# Nanobody variants against a Lactobacillaceae toxin

Target, a toxin from Lactobacillaceae: MPHYQLTQQSRFKKHLKQLLQAGRFTQNDFEQVTNYLKTGDPLPEKYDDHVIKSRKPDRALFIKGSWLLIYRVEDLTVRLLDVGRHGDI

Starting nanobody, numbered sequentially along its chain: QLQLVESGGGLVQAGGSMRLSCAASGFSSSYEVGWHRQAPGKQRELVAKIFSGITDYDDSVKGRFTISRDNTKNTVYLQMNSLKVEDTAVYYCAAGDFFDDDGDYYWGQGTQVTVSS

Structure prediction before any mutation:
Amino acid sequence: MPHYQLTQQSRFKKHLKQLLQAGRFTQNDFEQVTNYLKTGDPLPEKYDDHVIKSRKPDRALFIKGSWLLIYRVEDLTVRLLDVGRHGDI
Amino acid sequence: QLQLVESGGGLVQAGGSMRLSCAASGFSSSYEVGWHRQAPGKQRELVAKIFSGITDYDDSVKGRFTISRDNTKNTVYLQMNSLKVEDTAVYYCAAGDFFDDDGDYYWGQGTQVTVSS
């Protein structure tokens, strides 16, 4: 049961608020993802979690549809870097 | 009308641990909840906050304090480890709707934490 602390950058918070208010995905959709990130449990294949080759060691996953979550694991912390459409971030 | 009640404060020796609780009459999932503290003669400062599992901490408490939320109990916790004398303060629970920048912000009455050397 290793546990990661989730932290965020200010741009992530701004974009998360905008996307949730616009209904691009629900807060429950988001929390399902953050639960996996906090526990370190393997992410289901549907999230397509992968390293971003041009931004190593940053990782991306799809919360729902085309909406990407960009994050970085540093020791016991997962930093949430950005959220948005693939082409915009 | 959101009522917040802090508990768990008291006297503890430096190096010790303590857990604060913030019970609410009802937390919406849209609420960002945080802990603030005010030491004598100082301004009230943010200690930690949580929304949807995302946590933010003041640099002075990173690695020592952990904020968590139990939605089934409408309760937010602050686990404080490796306590220092400079952590002595009145600790306040605070909450506001994450999506409403101009909305009401609710405060508890505070609970005293005193760390003795």

All structures and effects on binding were computed, not measured.

## 1. Histidine in place of Tyr57, asparagine in place of Phe99

With histidine in place of Tyr57 in CDR2 and asparagine in place of Phe99 in CDR3, the nanobody was predicted to hold the target about as tightly as before. His57 hydrogen-bonded to target Gln5, which the tyrosine had only grazed. Asn99 kept the backbone hydrogen bond to target Gln21 but gave up the ring's packing against target Lys17 and Leu20. Gains and losses may have cancelled, and the starting design remained the incumbent.

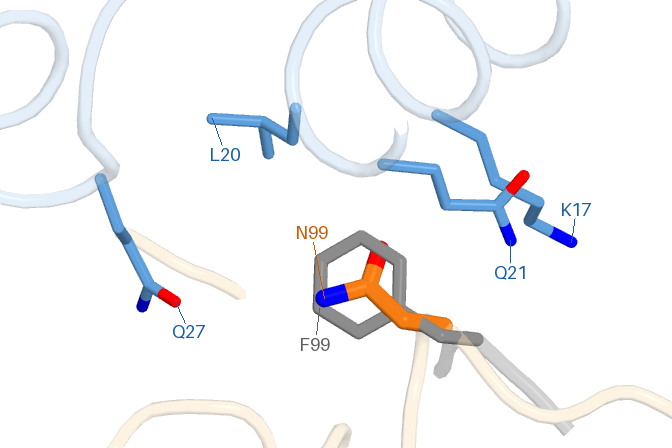
Asparagine (orange) in place of Phe99 (gray), with target Lys17, Leu20, Gln21 and Gln27 in blue. Each close-up shows one of several predicted models, with close polar atoms joined by dashes; the text counts only contacts that most of the models share.

## 2. Methionine in place of Gly53

This variant had methionine in place of Gly53 in CDR2; predicted binding was essentially preserved. The glycine had scarcely reached the target, whereas methionine lay against target Glu31, Thr34, Asn35 and Lys38. Next door, binder Ser52 lost its hydrogen bond to target Gln27 and its contact with Phe30, which perhaps offset the added packing. The swap was not kept.

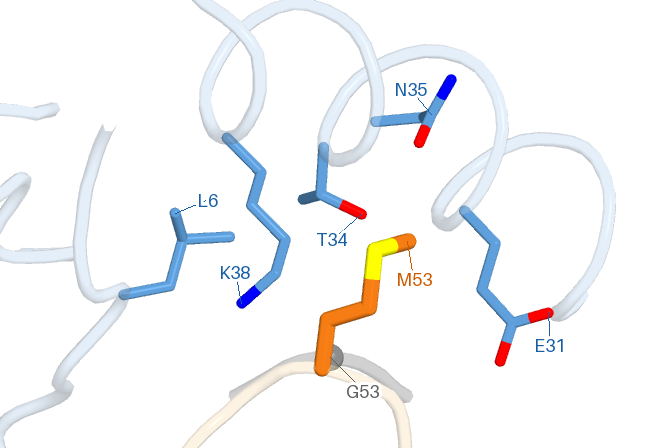
Methionine in place of Gly53, with target Glu31, Thr34, Asn35 and Lys38.

## 3. Asparagine in place of Phe51, proline in place of Ile54

Due to asparagine in place of Phe51 and proline in place of Ile54, both in CDR2, the modelled interaction was severely undermined. In the incumbent, Phe51 rested against target Gln27, and Ile54 sat among target Thr7, Gln8 and Leu80 on the strands and Phe30 on a helix. The variant could not be placed reliably on the target. Lost hydrophobic surface and a loop constrained by proline were both plausible causes, and neither swap was kept.

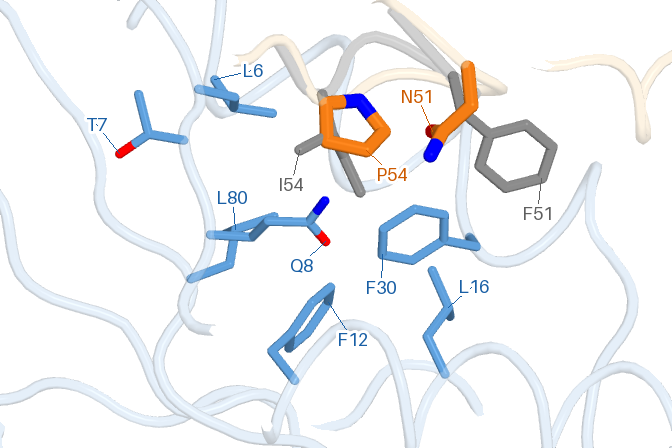
Asparagine in place of Phe51 and proline in place of Ile54, laid onto the incumbent's pose, with target Leu6, Phe12, Leu16, Phe30 and Leu80.

## 4. Aspartate in place of Glu32, asparagine in place of Phe99

The model indicated that aspartate in place of Glu32 in CDR1, with asparagine in place of Phe99, weakened the interface. Glu32 had formed a salt bridge with target Lys13, which the shorter aspartate might struggle to reach, and asparagine offered less surface to target Leu20 than the ring had. No dependable complex emerged to test either idea, and the incumbent stayed.

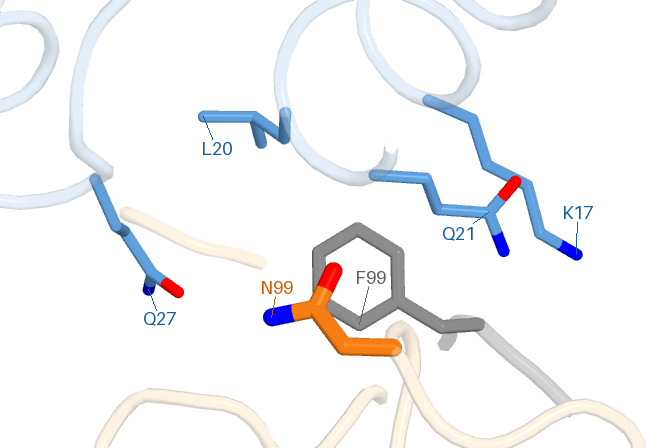
Asparagine in place of Phe99, with target Lys17, Leu20, Gln21 and Gln27.

## 5. Phenylalanine in place of Ile54

In predicted binding, the variant with phenylalanine in place of Ile54 was greatly impaired. Its position on the target was uncertain, but the lone swap suggested that hydrophobicity was not enough here. The space that isoleucine occupied beside target Phe30 and Leu80 probably could not take a larger, rigid ring. Ile54 was retained.

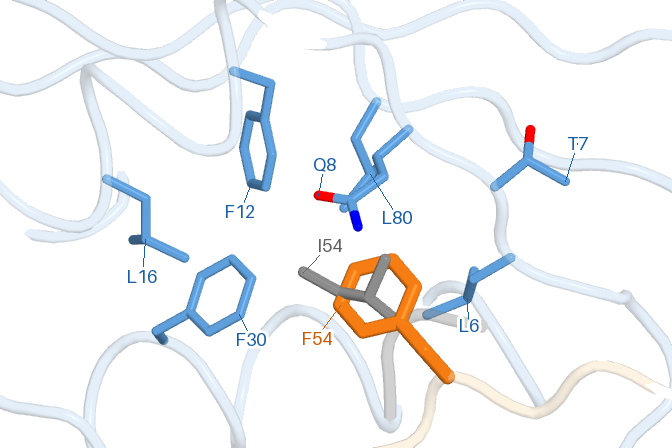
Phenylalanine in place of Ile54, with target Thr7, Gln8, Phe12, Phe30 and Leu80.

## 6. Tyrosine in place of Asp101

With tyrosine in place of Asp101 in CDR3, the target was expected to be held more weakly. The aspartate had formed a salt bridge with Lys17 on a target helix, a pairing that neutral tyrosine could not supply. That loss was a likely cause, although the variant's contacts could not be established. The swap was dropped.

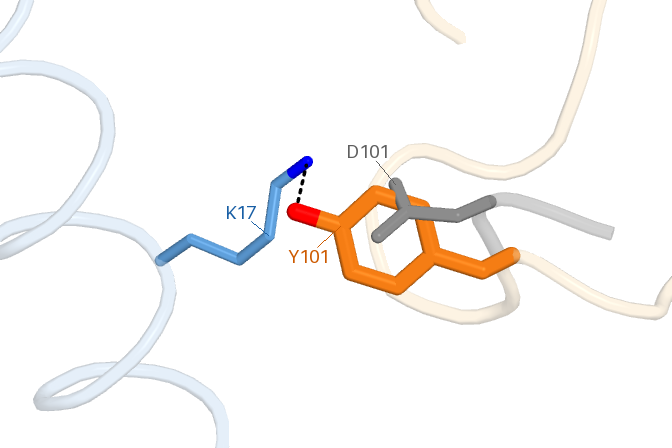
Tyrosine in place of Asp101, with target Lys17.

## 7. Proline in place of Gly53

This variant had proline in place of Gly53; computed binding was sharply diminished. Glycine had only brushed target Leu6 and Lys38, so there was little direct contact to lose. No reliable arrangement was found, but proline's restricted backbone may have distorted the loop carrying binder Ser52 and Ile54. The incumbent stood.

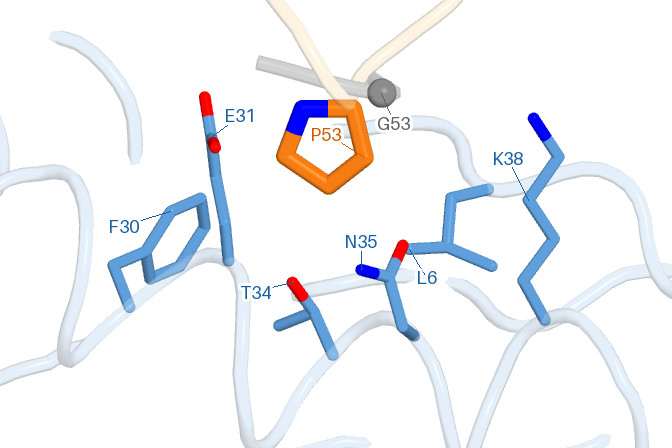
Proline in place of Gly53, with target Leu6, Phe30, Glu31 and Lys38.

## 8. Aspartate in place of Ser52

Owing to aspartate in place of Ser52 in CDR2, the predicted interaction was undermined. The small serine had fitted against target Phe30 and Glu31 while hydrogen-bonding to Gln27 and Glu31. A carboxylate there would presumably be repelled by the target's glutamate, though the modelled complex was too uncertain to show it. The serine stayed.

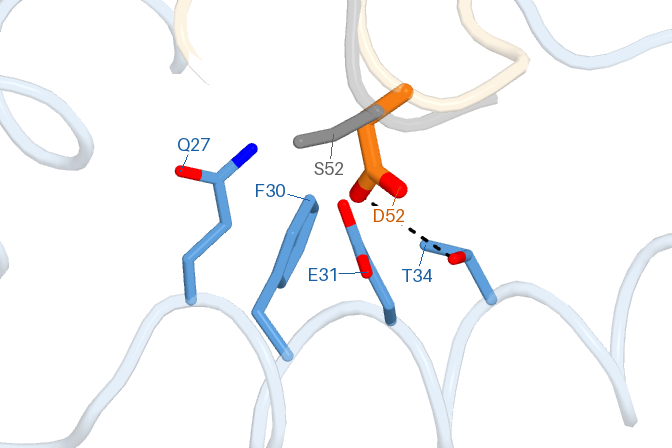
Aspartate in place of Ser52, with target Gln27, Phe30, Glu31 and Thr34.

## 9. Tryptophan in place of Phe51, lysine in place of Thr55

According to the model, tryptophan in place of Phe51 and lysine in place of Thr55, both in CDR2, strengthened the interface. The larger ring kept its contact with target Gln27 and extended to Leu16 and Leu20, a hydrophobic patch on a target helix. Lys55 preserved the backbone-to-backbone hydrogen bond with target Leu6, and traded threonine's additional bond to that residue for packing and a hydrogen bond with target Gln5.

Elsewhere, binder Asp56 gained a salt bridge to target Lys13 and binder Ile54 reached target Phe12, while binder Ser52 lost its contacts with target Gln27 and Phe30. Covering the leucines plausibly helped, but neither swap was tested alone. Both passed into the new incumbent.

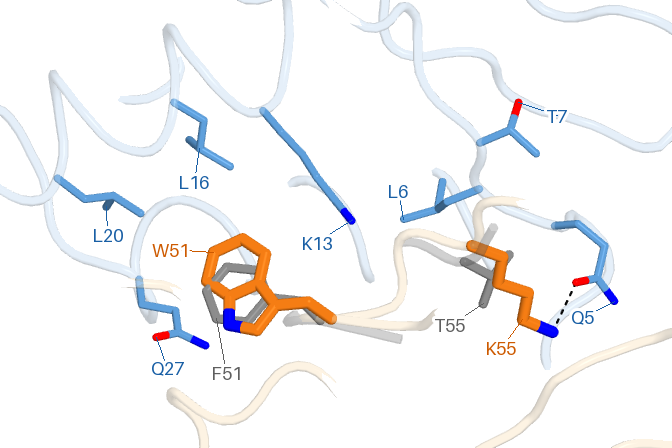
Tryptophan in place of Phe51 and lysine in place of Thr55, with target Gln5, Leu6, Leu16, Leu20 and Gln27.

## 10. Aspartate in place of Gly53, glutamate in place of Phe99

In computed binding, the variant with aspartate in place of Gly53 and glutamate in place of Phe99 was improved. Asp53 formed a salt bridge with target Lys38, a charge that glycine had left unpaired. Glu99 kept the contact with target Leu20 and the backbone hydrogen bond to Gln21, without the ring's packing against Lys17 and Gln21.

Among other shifts, binder Trp51 reached target Phe30, and binder Ile54 exchanged target Phe12 for Leu6. The added acids may have suited this lysine-bearing face of the toxin. The variant became the incumbent, carrying both swaps forward.

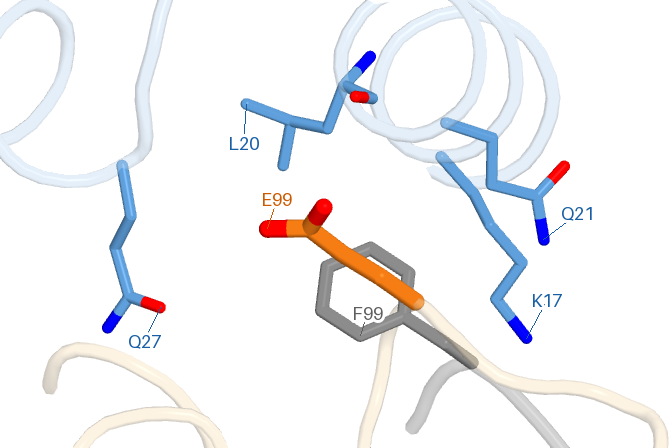
Glutamate in place of Phe99, with target Lys17, Leu20, Gln21 and Gln27.

## 11. Tryptophan in place of Asp53, tyrosine in place of Glu99

With tryptophan in place of Asp53 and tyrosine in place of Glu99, the target was predicted to be held far more weakly. Trp53 spread over target Glu31, Thr34, Asn35 and Lys38 and bonded to the Glu31 backbone, while Tyr99 added a hydrogen bond to target Gln27. However, the salt bridges to target Lys38 and Lys13 disappeared, as did the bond from binder Lys55 to target Gln5. The extra surface apparently could not repay those losses, and both swaps were discarded.

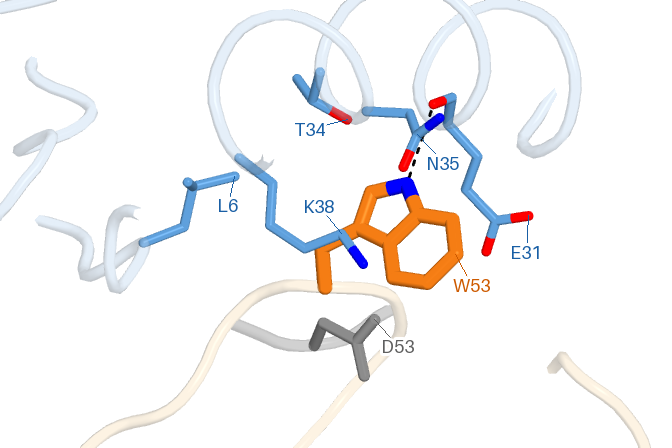
Tryptophan in place of Asp53, with target Glu31, Thr34, Asn35 and Lys38.

## 12. Phenylalanine in place of Glu99

This variant had the original phenylalanine in place of Glu99; modelled binding was diminished. The ring regained its packing against target Gln21, but binder Trp51 lost touch with target Phe30, and binder Asp56 lost its salt bridge to target Lys13. The reversal isolated position 99 and suggested that the ring carried a cost elsewhere in the interface. Glu99 stayed in the incumbent.

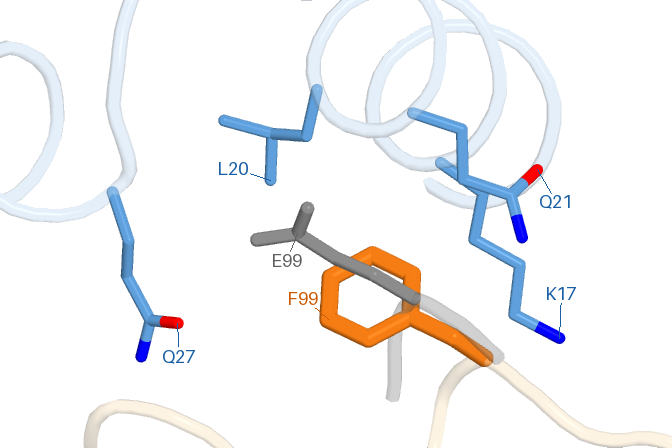
Phenylalanine in place of Glu99, with target Lys17, Leu20, Gln21 and Gln27.

## 13. Isoleucine in place of Asp101

Due to isoleucine in place of Asp101, the computed interaction was undermined. In the incumbent, the aspartate paired with target Lys17 and also hydrogen-bonded to target Gln21. Isoleucine leaned on the same residues but could form neither bond, and hydrogen bonds from binder Lys55 and the Glu99 backbone were lost too. Nonpolar contact seemed a poor substitute at this polar site, and the swap was set aside.

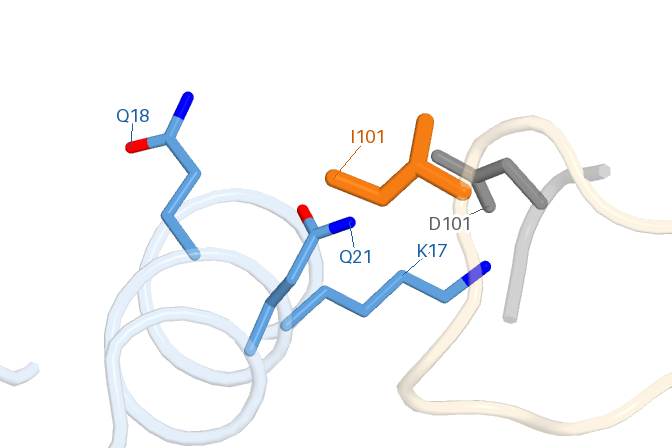
Isoleucine in place of Asp101, with target Lys17, Gln18 and Gln21.

## 14. Threonine in place of Asp101

The model indicated that threonine in place of Asp101 weakened the interface. Threonine made only glancing contact with target Lys17 and Gln21, and its hydroxyl replaced none of the aspartate's bonds. Aromatic, aliphatic and small polar replacements had now all fallen short, pointing to the negative charge as the useful feature. Asp101 was retained.

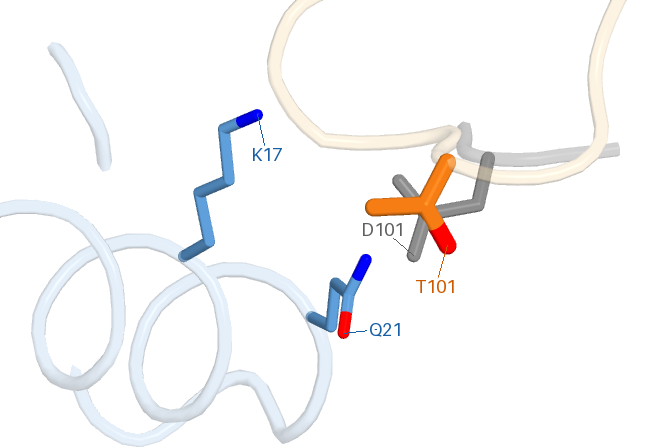
Threonine in place of Asp101, with target Lys17 and Gln21.

## 15. Leucine in place of Glu99

In predicted binding, the variant with leucine in place of Glu99 was improved. Leucine nestled against target Gln21 as well as Leu20 and kept the backbone hydrogen bond to Gln21. Binder Phe98 lost contact with target Leu20 but recovered its backbone bond to target Lys17.

A charge at position 99 was evidently unnecessary. Leucine seemed to provide nonpolar packing without the losses at binder Trp51 and Asp56 that had accompanied phenylalanine. This variant became the incumbent.

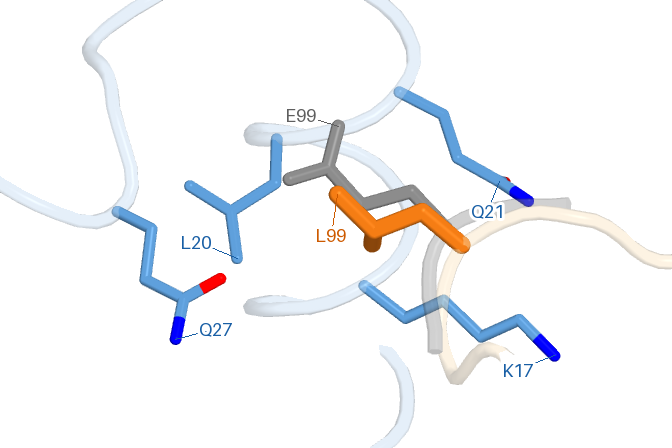
Leucine in place of Glu99, with target Lys17, Leu20, Gln21 and Gln27.

## 16. Tyrosine in place of Trp51, glutamine in place of Phe98

With tyrosine in place of Trp51 in CDR2 and glutamine in place of Phe98 in CDR3, the target was expected to be held much more weakly. Tyr51 hydrogen-bonded to target Gln27 but lacked tryptophan's packing across Leu16, Leu20, Gln27 and Phe30. Gln98 hardly met target Lys13 and Lys17, against which the phenylalanine had lain, and binder Asp56 lost its salt bridge. The loss of broad aromatic contact probably mattered, though each swap's share was unknown. Neither was kept.

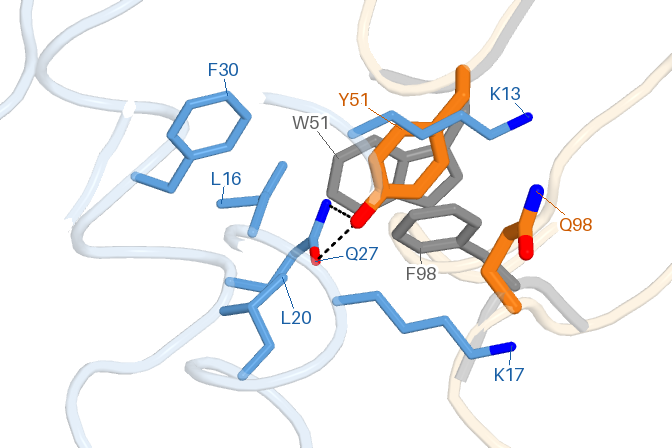
Tyrosine in place of Trp51 and glutamine in place of Phe98, with target Lys13, Leu16, Lys17, Leu20, Gln27 and Phe30.

## 17. Asparagine in place of Asp53, glutamate in place of Asp56

This variant had asparagine in place of Asp53 and glutamate in place of Asp56, both in CDR2; predicted binding was diminished. Neutral Asn53 hydrogen-bonded to target Thr34 and Asn35 instead of pairing with Lys38. Glu56 kept the salt bridge to target Lys13 and the hydrogen bond to Gln8, but no longer packed against Gln8. Binder Ile54, Lys55 and Leu99 also shed contacts. Either the missing charge or the longer acid could have been responsible, and the incumbent stayed.

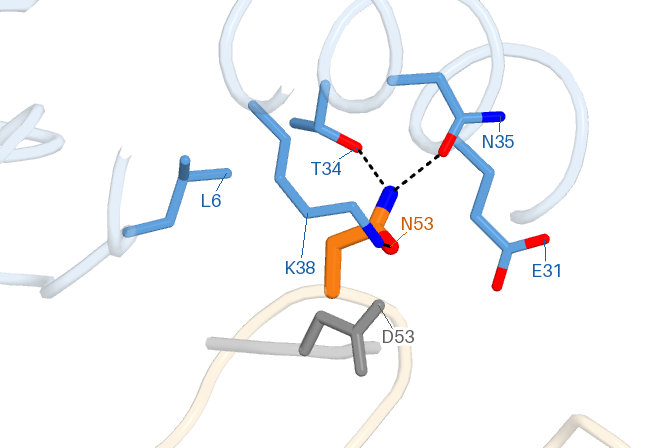
Asparagine in place of Asp53, with target Glu31, Thr34, Asn35 and Lys38.

## 18. Valine in place of Ile54, phenylalanine in place of Leu99

Owing to valine in place of Ile54 and phenylalanine in place of Leu99, the modelled interaction was undermined. Both new side chains met the same target residues as their predecessors, so the contacts explained little beyond a lost hydrogen bond between binder Asp101 and target Gln21. Valine may have filled its space less fully, and phenylalanine had already been disfavored in variant 12. Neither swap was adopted.

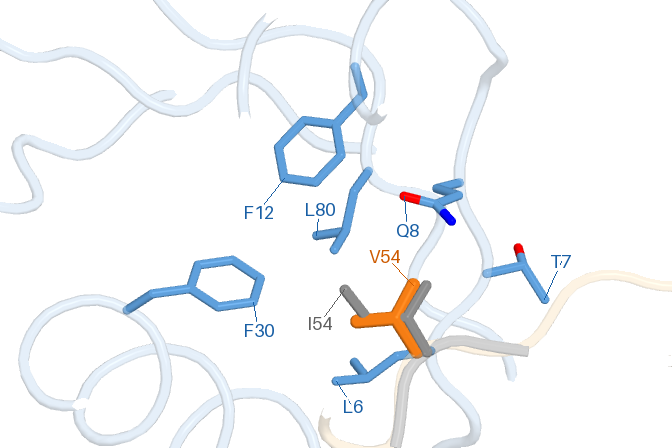
Valine in place of Ile54, with target Leu6, Thr7, Gln8, Phe30 and Leu80.

## The resulting design and what the predictions favored

Variant 15 was the best overall and was predicted, in a confidently modelled complex, to bind far better than the starting nanobody. It carried tryptophan in place of Phe51, aspartate in place of Gly53, lysine in place of Thr55 and leucine in place of Phe99.

Final sequence: QLQLVESGGGLVQAGGSMRLSCAASGFSSSYEVGWHRQAPGKQRELVAKIWSDIKDYDDSVKGRFTISRDNTKNTVYLQMNSLKVEDTAVYYCAAGDFLDDDGDYYWGQGTQVTVSS

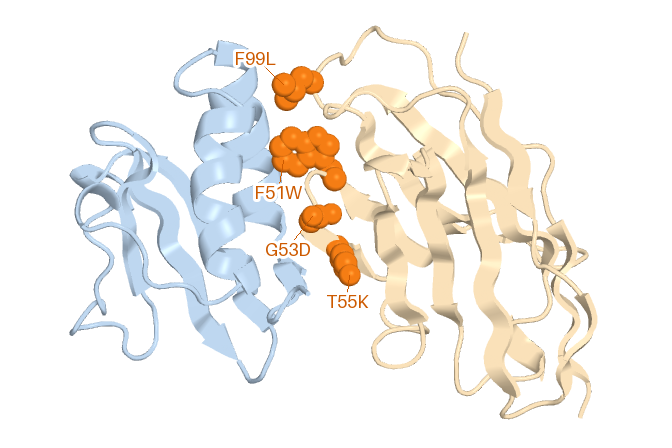
The whole final complex, with the target in pale blue, the binder in pale orange and the side chains that differ from the start as orange spheres.

The predictions favored a hydrophobic center built from CDR2 and CDR3, with each side chain sized to its site. Tryptophan at binder position 51 spanned target Leu16, Leu20 and Phe30, and isoleucine at 54 fitted between the target's strands and Phe30. Phenylalanine at 98 lay along target Lys13 and Lys17, while leucine at 99 served better than glutamate or phenylalanine beside target Leu20 and Gln21.

Around that center, they favored acids facing the target's lysines: binder Asp101 with Lys17, binder Glu32 and Asp56 with Lys13, and binder Asp53 with Lys38. The evidence was firmest for Asp101, since the other acids were only introduced or removed alongside a second swap. A small, neutral serine suited position 52, and lysine at 55 kept the backbone pairing with target Leu6 while reaching Gln5.

The predictions argued against proline at binder position 53, phenylalanine at 54, an acid at 52 and an uncharged residue at 101. Shrinking the aromatics at 51 and 98 together was very costly, as was adding aromatics at 53 and 99 together, where new surface contact came at the expense of salt bridges.